A lone histidine sits among the isoleucines, leucines and acidic residues of a mostly helical site on MJ0123, an uncharacterized protein from Methanocaldococcus jannaschii. The binder under review is a nanobody of 120 residues. Every structure and binding effect described here is computed, not measured.

Target sequence: MKINENKKDIKDIVNEILISLNINESINIEIKPMKQKIASFSFKTKTLRLNKYVVENFDEELLHYIILHELIHFKIKSINHGIKFENELRNYFSKNECDEIELKIIQKLI

Starting binder: EVQLVESGGGLVQPGGSLTLSCAASGSISSFRYLAWYRQAPGKKRELVAEILSSGRTNYMDSVKGRFTISRDNAKNSVYLQMNSLRAEDTAVYYCAALRSVFPASFKVHWGQGTLVTVSS

Computed backbone of the complex, before any changes:
Amino acid sequence: MKINENKKDIKDIVNEILISLNINESINIEIKPMKQKIASFSFKTKTLRLNKYVVENFDEELLHYIILHELIHFKIKSINHGIKFENELRNYFSKNECDEIELKIIQKLI
Amino acid sequence: EVQLVESGGGLVQPGGSLTLSCAASGSISSFRYLAWYRQAPGKKRELVAEILSSGRTNYMDSVKGRFTISRDNAKNSVYLQMNSLRAEDTAVYYCAALRSVFPASFKVHWGQGTLVTVSS
């Protein structure tokens, strides 16, 4: 059954998150093989890089979480996972919800 | 680089108990994910129990209420308390660890395994 035709395009997911975070800057999106990471964000080039395997094999819930994580770094202009990052993330997910989603991601990494 | 070494396996009768230990060569406090997996002869490796750095745990259905995973950061060790053992619990048990989802590589650290035999 071809149920996956209803999966949102990655650009749509990114745009929804940019709007939700109130980010008015445009960014570049790159999907490529990545050996050591599932995603990254470059402040210098304003580029969100997504691991090709992750984009192709993770469902929308996990992709949303991964993209949100990277774009929070862009919003707060910091790579650190301190209080500013945590406060932004808590606007979207409780600690229990983050645990739940991260376990799903981990299960796919194993 | 962390090395994981399991111990505590052995031969036990049905209904018995065992405690498995997984000693890490370094600090486990930085690990987001720790788990026990098992593999019976001719079967795929399967998750038994897992614990996150938050303390959240999950168990496979067949071991719920019988097995307990715990971690002791001071001793750099992970434990699996196994009670009410059954023949189907016979397997090699492996400790697994992952430091972080972000910014993670796809590397999961595995121990060499410890054999548990439950003789009926």
């Amino acid at each position: 059954m071809k149920i996956n035709e209803n999966k949102k395009d990655i650009k749509d997911i990114v745009n929804e998150i940019l709007i939700s975070l109130n980010i008015n800057e445009s960014i570049n999106i790159e999907i490529k093989p990545m050996k050591q990471k599932i995603a990254s964000f470059s402040f210098k080039t304003k580029t969100l890089r997504l691991n090709k395997y992750v984009v192709e094999n993770f469902d929308e819930e996990l992709l949303h979480y991964i993209i949100l994580h990277e774009l929070i770094h862009f919003k707060i202009k910091s790579i650190n996972h301190g209080i500013k990052f945590e406060n932004e993330l808590r606007n979207y997910f409780s600690k229990n919800e983050c645990d739940e989603i991260e376990l799903k991601i981990i299960q796919k990494l194993i | 680089e962390v090395q994981l070494v399991e111990s505590g396996g052995g031969l036990v009768q049905p209904g018995g108990s065992l405690t498995l230990s997984c000693a890490a060569s370094g600090s486990i406090s930085s690990f987001r994910y720790l788990a026990w997996y098992r593999q019976a002869p001719g079967k795929k490796r399967e998750l038994v129990a897992e614990i996150l750095s938050s303390g959240r745990t999950n168990y496979m259905d067949s071991v719920k209420g019988r097995f307990t995973i715990s971690r002791d950061n001071a001793k750099n060790s992970v434990y699996l308390q196994m009670n009410s053992l059954r023949a189907e619990d016979t397997a090699v048990y492996y400790c697994a660890a992952l430091r972080s989802v972000f910014p993670a590589s796809f590397k999961v650290h595995w121990g060499q395994g410890t054999l548990v035999t439950v003789s009926s």

Numbering runs sequentially along each chain, with no antibody scheme. At the start, the binder's CDR3 lays Val101, Phe102 and Phe106 against mostly nonpolar target residues, while CDR1 and CDR2 meet the helix bearing the target's Asp99, Glu102 and Leu103. Each candidate is built on the baseline, the best design so far, and compared with it. Mutations are always in the binder.

Introduced together, arginine 32 to histidine, tyrosine 33 to glutamine and phenylalanine 102 to arginine severely compromise predicted affinity. In CDR1, Arg32 forms salt bridges with target Asp99 and Glu102, and Tyr33 covers Leu103, Ile106 and Ile110. Phe102 nestles among target Ile38, Tyr65, Ile66 and His69. The mutant cannot be placed reliably, so the cost of putting polar groups on these greasy surfaces is only an inference.

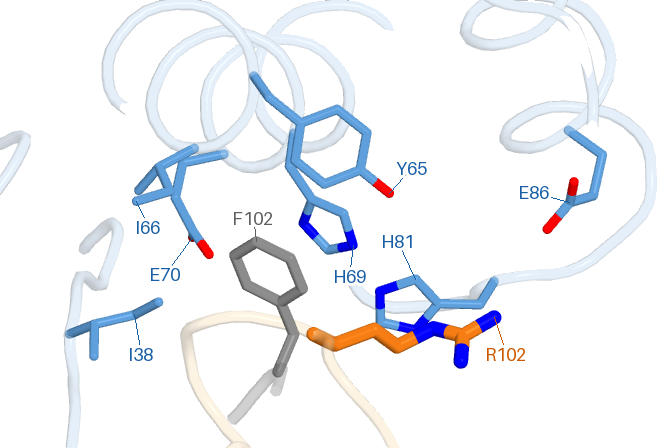
Phenylalanine 102 to arginine, with the old side chain gray, the new one orange, and target residues including Ile38, Tyr65, Ile66 and His69 blue. Only one of the repeated predictions is pictured each time, with dashes for its possible hydrogen bonds; the text follows the consensus of the predictions, so the two can differ.

Per the model, arginine 32 to histidine, valine 101 to histidine and alanine 104 to aspartate probably lower affinity sharply. The pose shifts, and position 101 leaves target Ile105 and Ile106 for His69, His81 and Glu102. His32 offers a hydrogen bond in place of the salt bridges, and Asp104 lands near the like-charged target Glu70. Binder Phe102 also slips off Tyr65 and Ile66, so several causes are plausible.

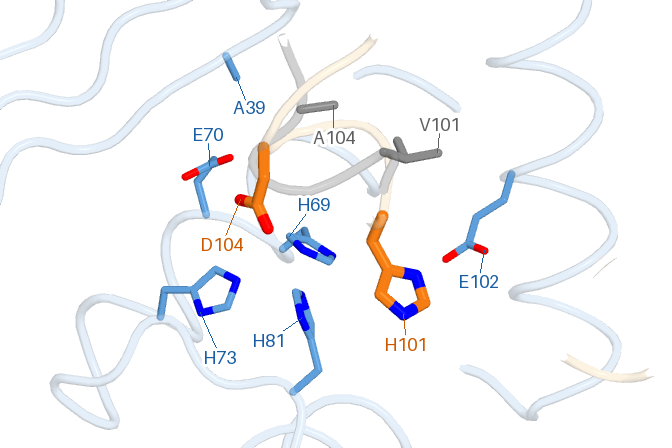
Valine 101 to histidine and alanine 104 to aspartate near target His69, Glu70, His81 and Glu102, with the old binder laid onto the new pose.

The binder carrying arginine 32 to tyrosine and valine 108 to isoleucine is predicted to match the baseline, and is not kept. Tyr32 hydrogen bonds to target Asp99 and lies against Glu102 and Ile106, which may offset the lost salt bridges. In CDR3, Ile108 meets target Ile110 just as valine does.

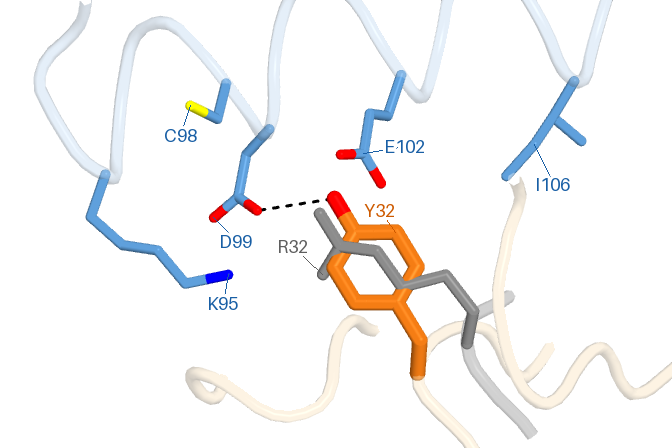
Arginine 32 to tyrosine beside target Asp99, Glu102 and Ile106.

With phenylalanine 106 to serine, lysine 107 to tyrosine and valine 108 to threonine, computed affinity is conserved. Ser106 gives up most of the ring's packing against target Ile38 and Leu109, Thr108 still reaches Ile110, and position 107 has no stable partner either way. An aromatic ring at 106 appears dispensable.

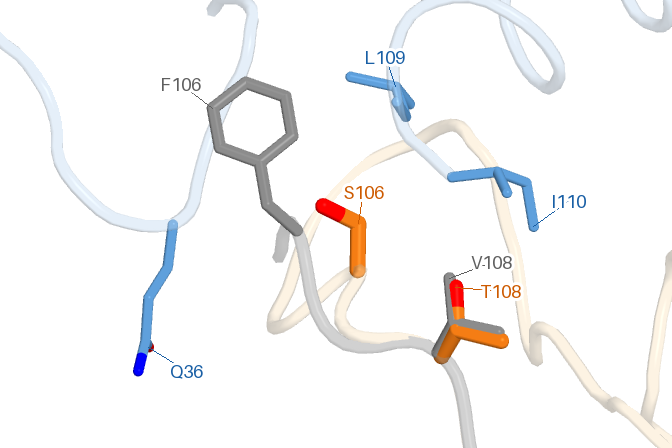
Phenylalanine 106 to serine and valine 108 to threonine near target Gln36, Leu109 and Ile110, with the old binder overlaid on the new pose.

In the model, arginine 32 to tyrosine, alanine 104 to proline and serine 105 to aspartate probably leave affinity unaltered. Tyr32 again trades salt bridges for a hydrogen bond and packing. Pro104 only grazes target Lys37, and Asp105 settles more closely against Gln36, with no evident net benefit.

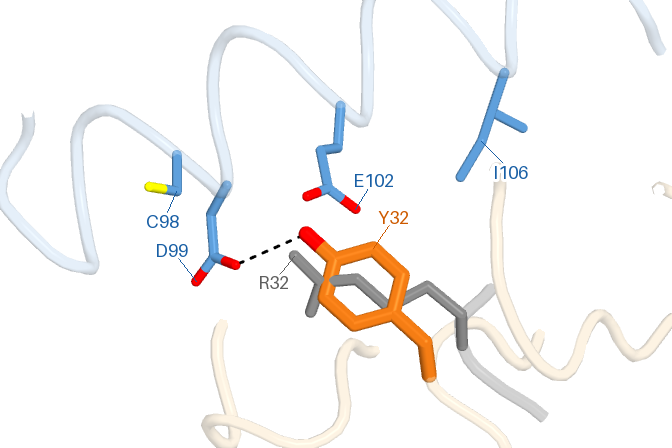
Arginine 32 to tyrosine with target Cys98, Asp99, Glu102 and Ile106.

The candidate with glutamate 50 to serine and arginine 56 to isoleucine, both in CDR2, is expected to bind about as well as the baseline. It loses hydrogen bonds to target Gln107 and the Asn96 backbone, and a salt bridge to Glu100. Ile56 still rests on target Asp99, and binder Asn58 picks up Leu103. Those polar links seem replaceable, perhaps because water competes for them.

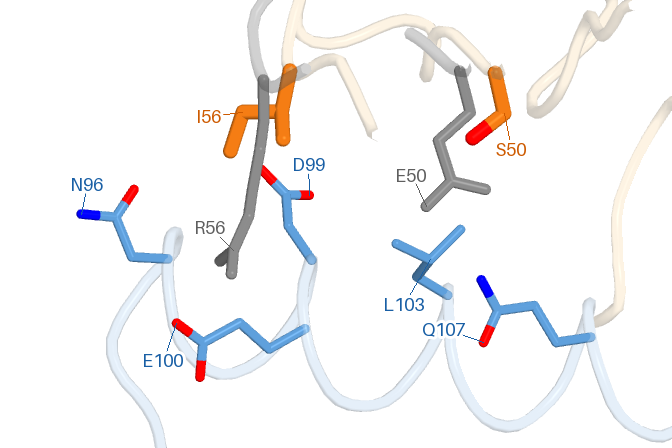
Arginine 56 to isoleucine and glutamate 50 to serine near target Asp99, Glu100, Leu103 and Gln107.

Once serine 54 to asparagine and arginine 56 to glutamine are introduced, predicted affinity is badly compromised. Asn54 loses serine's hydrogen bond to target Asp99, Gln56 retains almost none of arginine's contacts, and binder Leu52 also leaves Asp99. Since the previous candidate does without Arg56, the loosened hold on Asp99 is the likelier cause, though neither mutation is isolated.

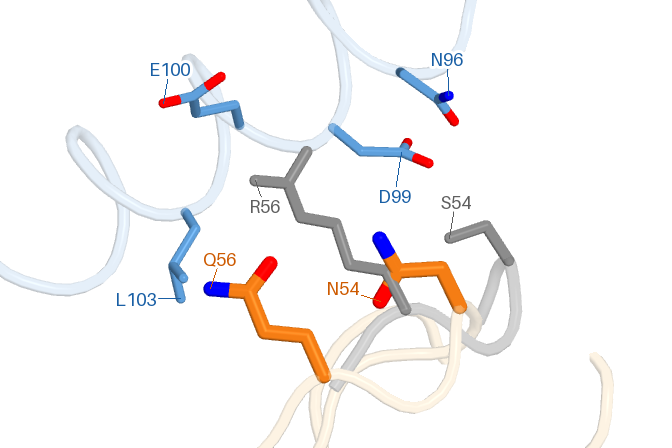
Arginine 56 to glutamine and serine 54 to asparagine near target Asn96, Asp99, Glu100 and Leu103.

By the model's account, valine 101 to arginine and serine 105 to threonine probably lower affinity. Arg101 abandons target Ile105 and Ile106 for salt bridges with Glu86 and Glu102, while Thr105 stays at the margin. Binder Phe102 loses its packing against Ile66 and His69. The new charge pairs apparently do not repay the disturbed nonpolar fit.

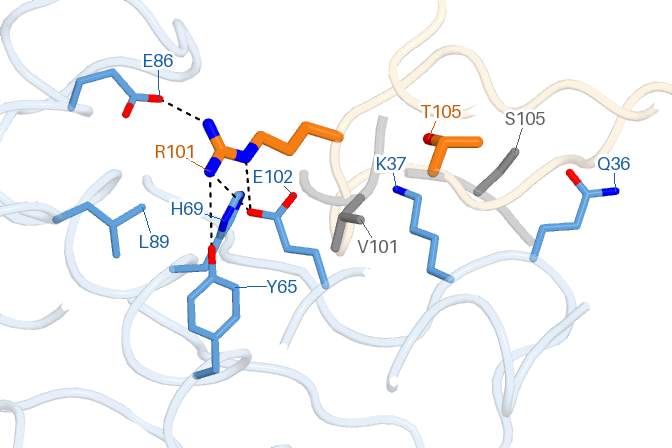
Valine 101 to arginine and serine 105 to threonine near target Gln36, Tyr65, Glu86 and Glu102, with the old binder overlaid on the new pose.

Carrying glutamate 50 to threonine and phenylalanine 106 to tryptophan, the binder matches the baseline in predicted binding. Trp106 spreads over target Gln36 and Lys37 as well as Ile38 and Leu109, and its backbone hydrogen bonds to that of Gln36. Thr50 loses the bond to target Gln107. The gains and losses may cancel, or may all be small.

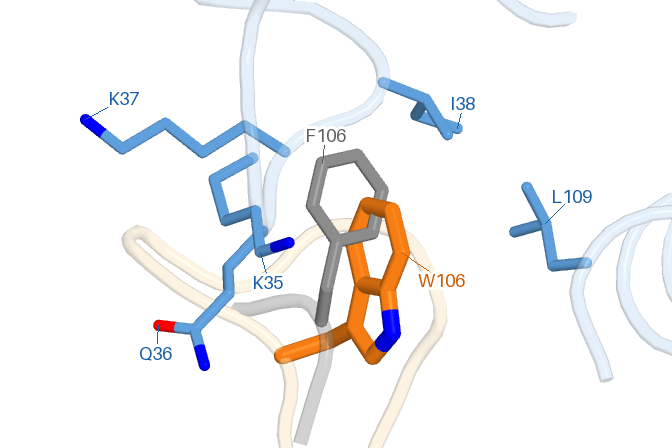
Phenylalanine 106 to tryptophan near target Gln36, Lys37, Ile38 and Leu109, with the old binder overlaid on the new pose.

Introduced together, valine 101 to isoleucine, alanine 104 to proline and phenylalanine 106 to leucine improve predicted affinity, and all three enter the baseline. Ile101 keeps target Ile105 and Ile106 and adds Ile38, Glu102 and Leu109. Leu106 gives up Ile38, keeps Leu109 and pairs its backbone with target Gln36. Pro104 makes little contact but may stiffen the loop. Fuller packing at 101 is an appealing explanation, although the credit belongs to the set.

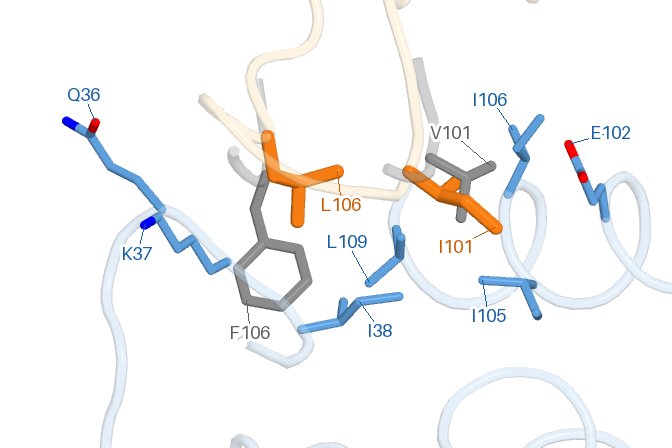
Valine 101 to isoleucine and phenylalanine 106 to leucine among target Gln36, Ile38, Ile105, Ile106 and Leu109.

Per the model, tyrosine 33 to valine and leucine 106 to tyrosine probably cut affinity steeply. No dependable pose emerges to explain why. Position 106 has accepted both small and aromatic residues, so suspicion falls on Val33, which is likely too short to span target Leu103, Ile106 and Ile110.

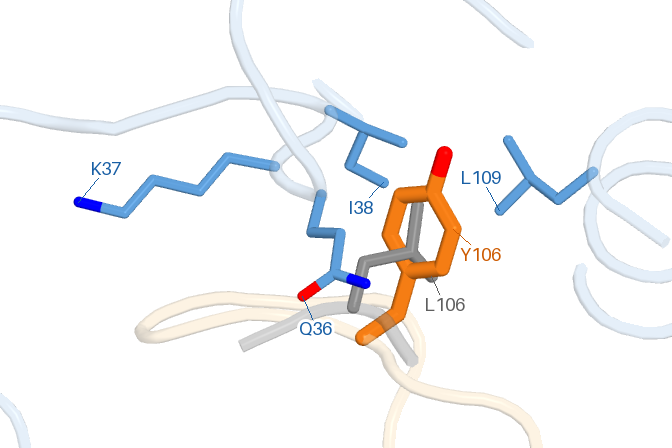
Leucine 106 to tyrosine with target Gln36, Lys37, Ile38 and Leu109.

Arginine 32 to tyrosine and valine 108 to isoleucine return, and this candidate slightly outperforms the baseline in predicted binding, so both are kept. Tyr32 again replaces the salt bridges with packing and a hydrogen bond to target Asp99, while Ile108 now reaches Leu109 as well as Ile110. The remodelled CDR3 may be why a previously neutral pair helps a little.

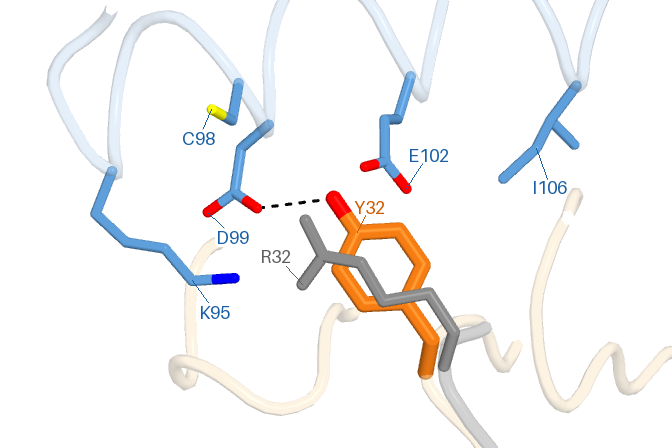
Arginine 32 to tyrosine near target Lys95, Asp99, Glu102 and Ile106.

With tyrosine 32 to phenylalanine, phenylalanine 102 to glutamine and leucine 106 to tryptophan, computed affinity is severely compromised. Gln102 hydrogen bonds to target His69 but loses Ile38, Tyr65 and Ile66. Phe32 lacks the hydroxyl that bonds to target Asp99, and binder Ser54 loses its bond there too. Trp106 preserves leucine's contacts, making the other two mutations likelier causes.

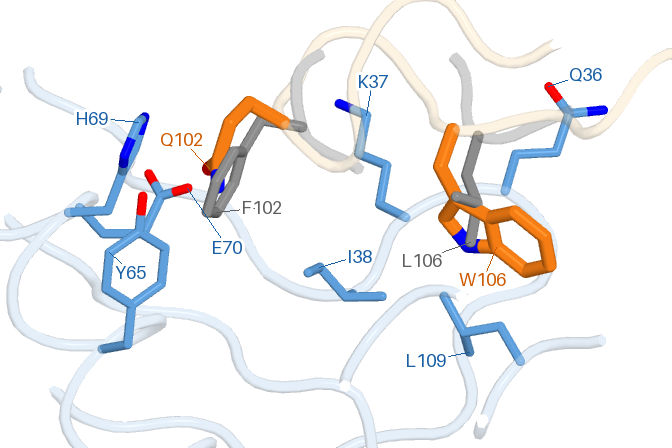
Phenylalanine 102 to glutamine and leucine 106 to tryptophan near target Gln36, Ile38, Tyr65, His69 and Leu109.

In the model, proline 103 to serine and lysine 107 to tyrosine probably boost affinity, and both join the baseline. Neither original residue holds a lasting contact; Ser103 merely brushes target Gln36 and Lys37, and Tyr107 finds no steady partner. The contacts do not explain this gain.

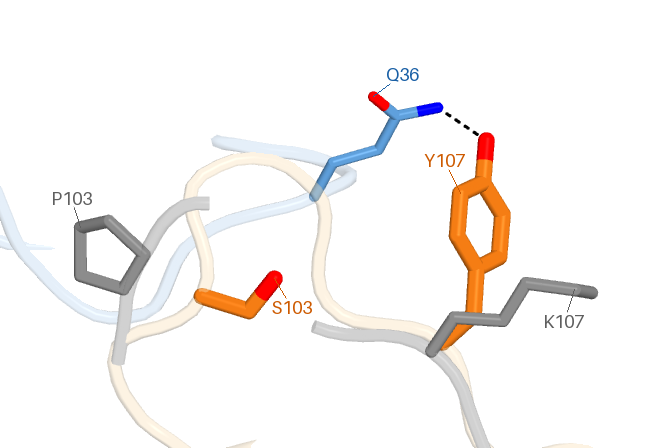
Proline 103 to serine and lysine 107 to tyrosine with target Gln36.

The binder carrying glutamate 50 to phenylalanine and phenylalanine 102 to leucine is predicted to fall far short of the baseline. Phe50 sits more firmly on target Leu103, and Leu102 touches the same residues as the ring it replaces, though perhaps less fully. Elsewhere, binder Ser54 loses its bond to Asp99, and Ile101 comes away from target Ile38.

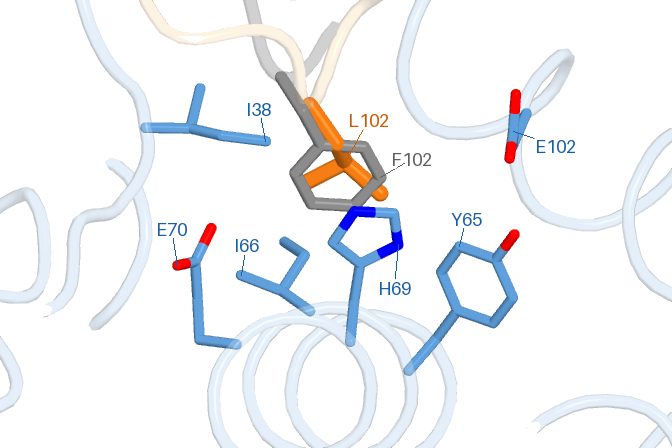
Phenylalanine 102 to leucine among target Ile38, Tyr65, Ile66 and His69.

Introduced with serine 105 to glutamine, phenylalanine 102 to leucine again gives a far weaker predicted affinity. Leu102 loses target Tyr65, Gln105 touches Gln36 without serine's hydrogen bond, and binder Ile101 again leaves Ile38. Leucine is never tested alone, but the two results suggest that this pocket prefers a broad aromatic ring.

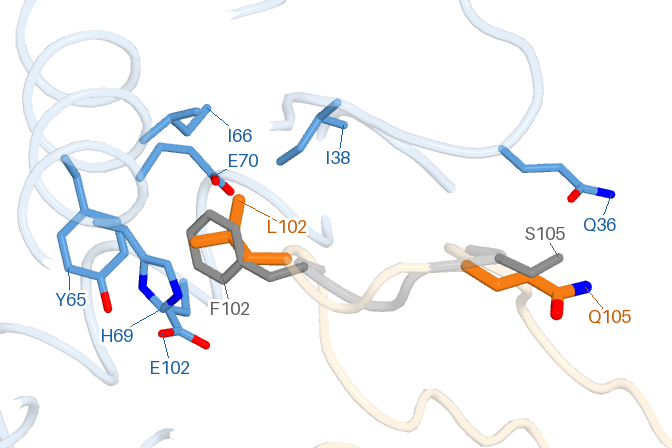
Phenylalanine 102 to leucine and serine 105 to glutamine near target Gln36, Ile38, Tyr65 and His69.

Per the model, leucine 52 to alanine and serine 103 to tyrosine probably lower affinity greatly. Ala52 forfeits leucine's packing on target Asp99 and Leu103, Tyr103 makes no stable contact, and binder Ile101 loses Ile38. A gap beneath CDR2 is a reasonable inference, though the tyrosine could also disturb CDR3.

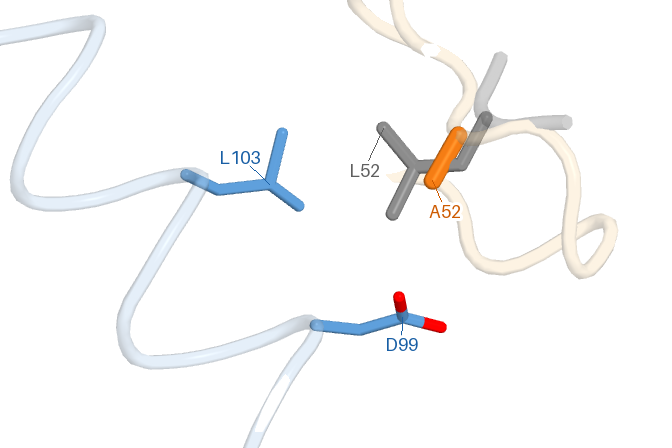
Leucine 52 to alanine beside target Asp99 and Leu103.

The best design carries arginine 32 to tyrosine, valine 101 to isoleucine, proline 103 to serine, alanine 104 to proline, phenylalanine 106 to leucine, lysine 107 to tyrosine and valine 108 to isoleucine. It is predicted to bind far better than the start, with a confidently modelled interface.

Final binder: EVQLVESGGGLVQPGGSLTLSCAASGSISSFYYLAWYRQAPGKKRELVAEILSSGRTNYMDSVKGRFTISRDNAKNSVYLQMNSLRAEDTAVYYCAALRSIFSPSLYIHWGQGTLVTVSS

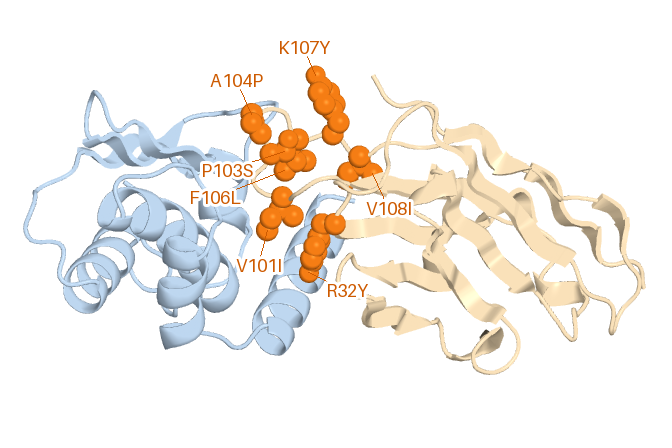
The final complex, with the target pale blue, the binder pale orange and the side chains that differ from the start as orange spheres.

The predictions favor a binder that covers the target's nonpolar surface closely. That means phenylalanine at 102 against target Ile38, Tyr65, Ile66 and His69, and isoleucine at 101 against Ile105 and Ile106. Binder Tyr33 and Leu52 cover target Leu103, while Ile108 and the framework's Tyr37 and Trp110 surround target Ile110. At the acidic edge, the predictions favor hydroxyls at binder positions 32 and 54 that bond to Asp99, and the original salt bridges appear optional. Position 106 accepts varied side chains, and Ser103 with Tyr107 is favored for reasons the contacts leave open.

Because every candidate combines mutations, the cautions are inferences: avoid polar or charged residues at 101 and 102, even leucine at 102, smaller side chains at 33 and 52, and changes that loosen the hold on target Asp99.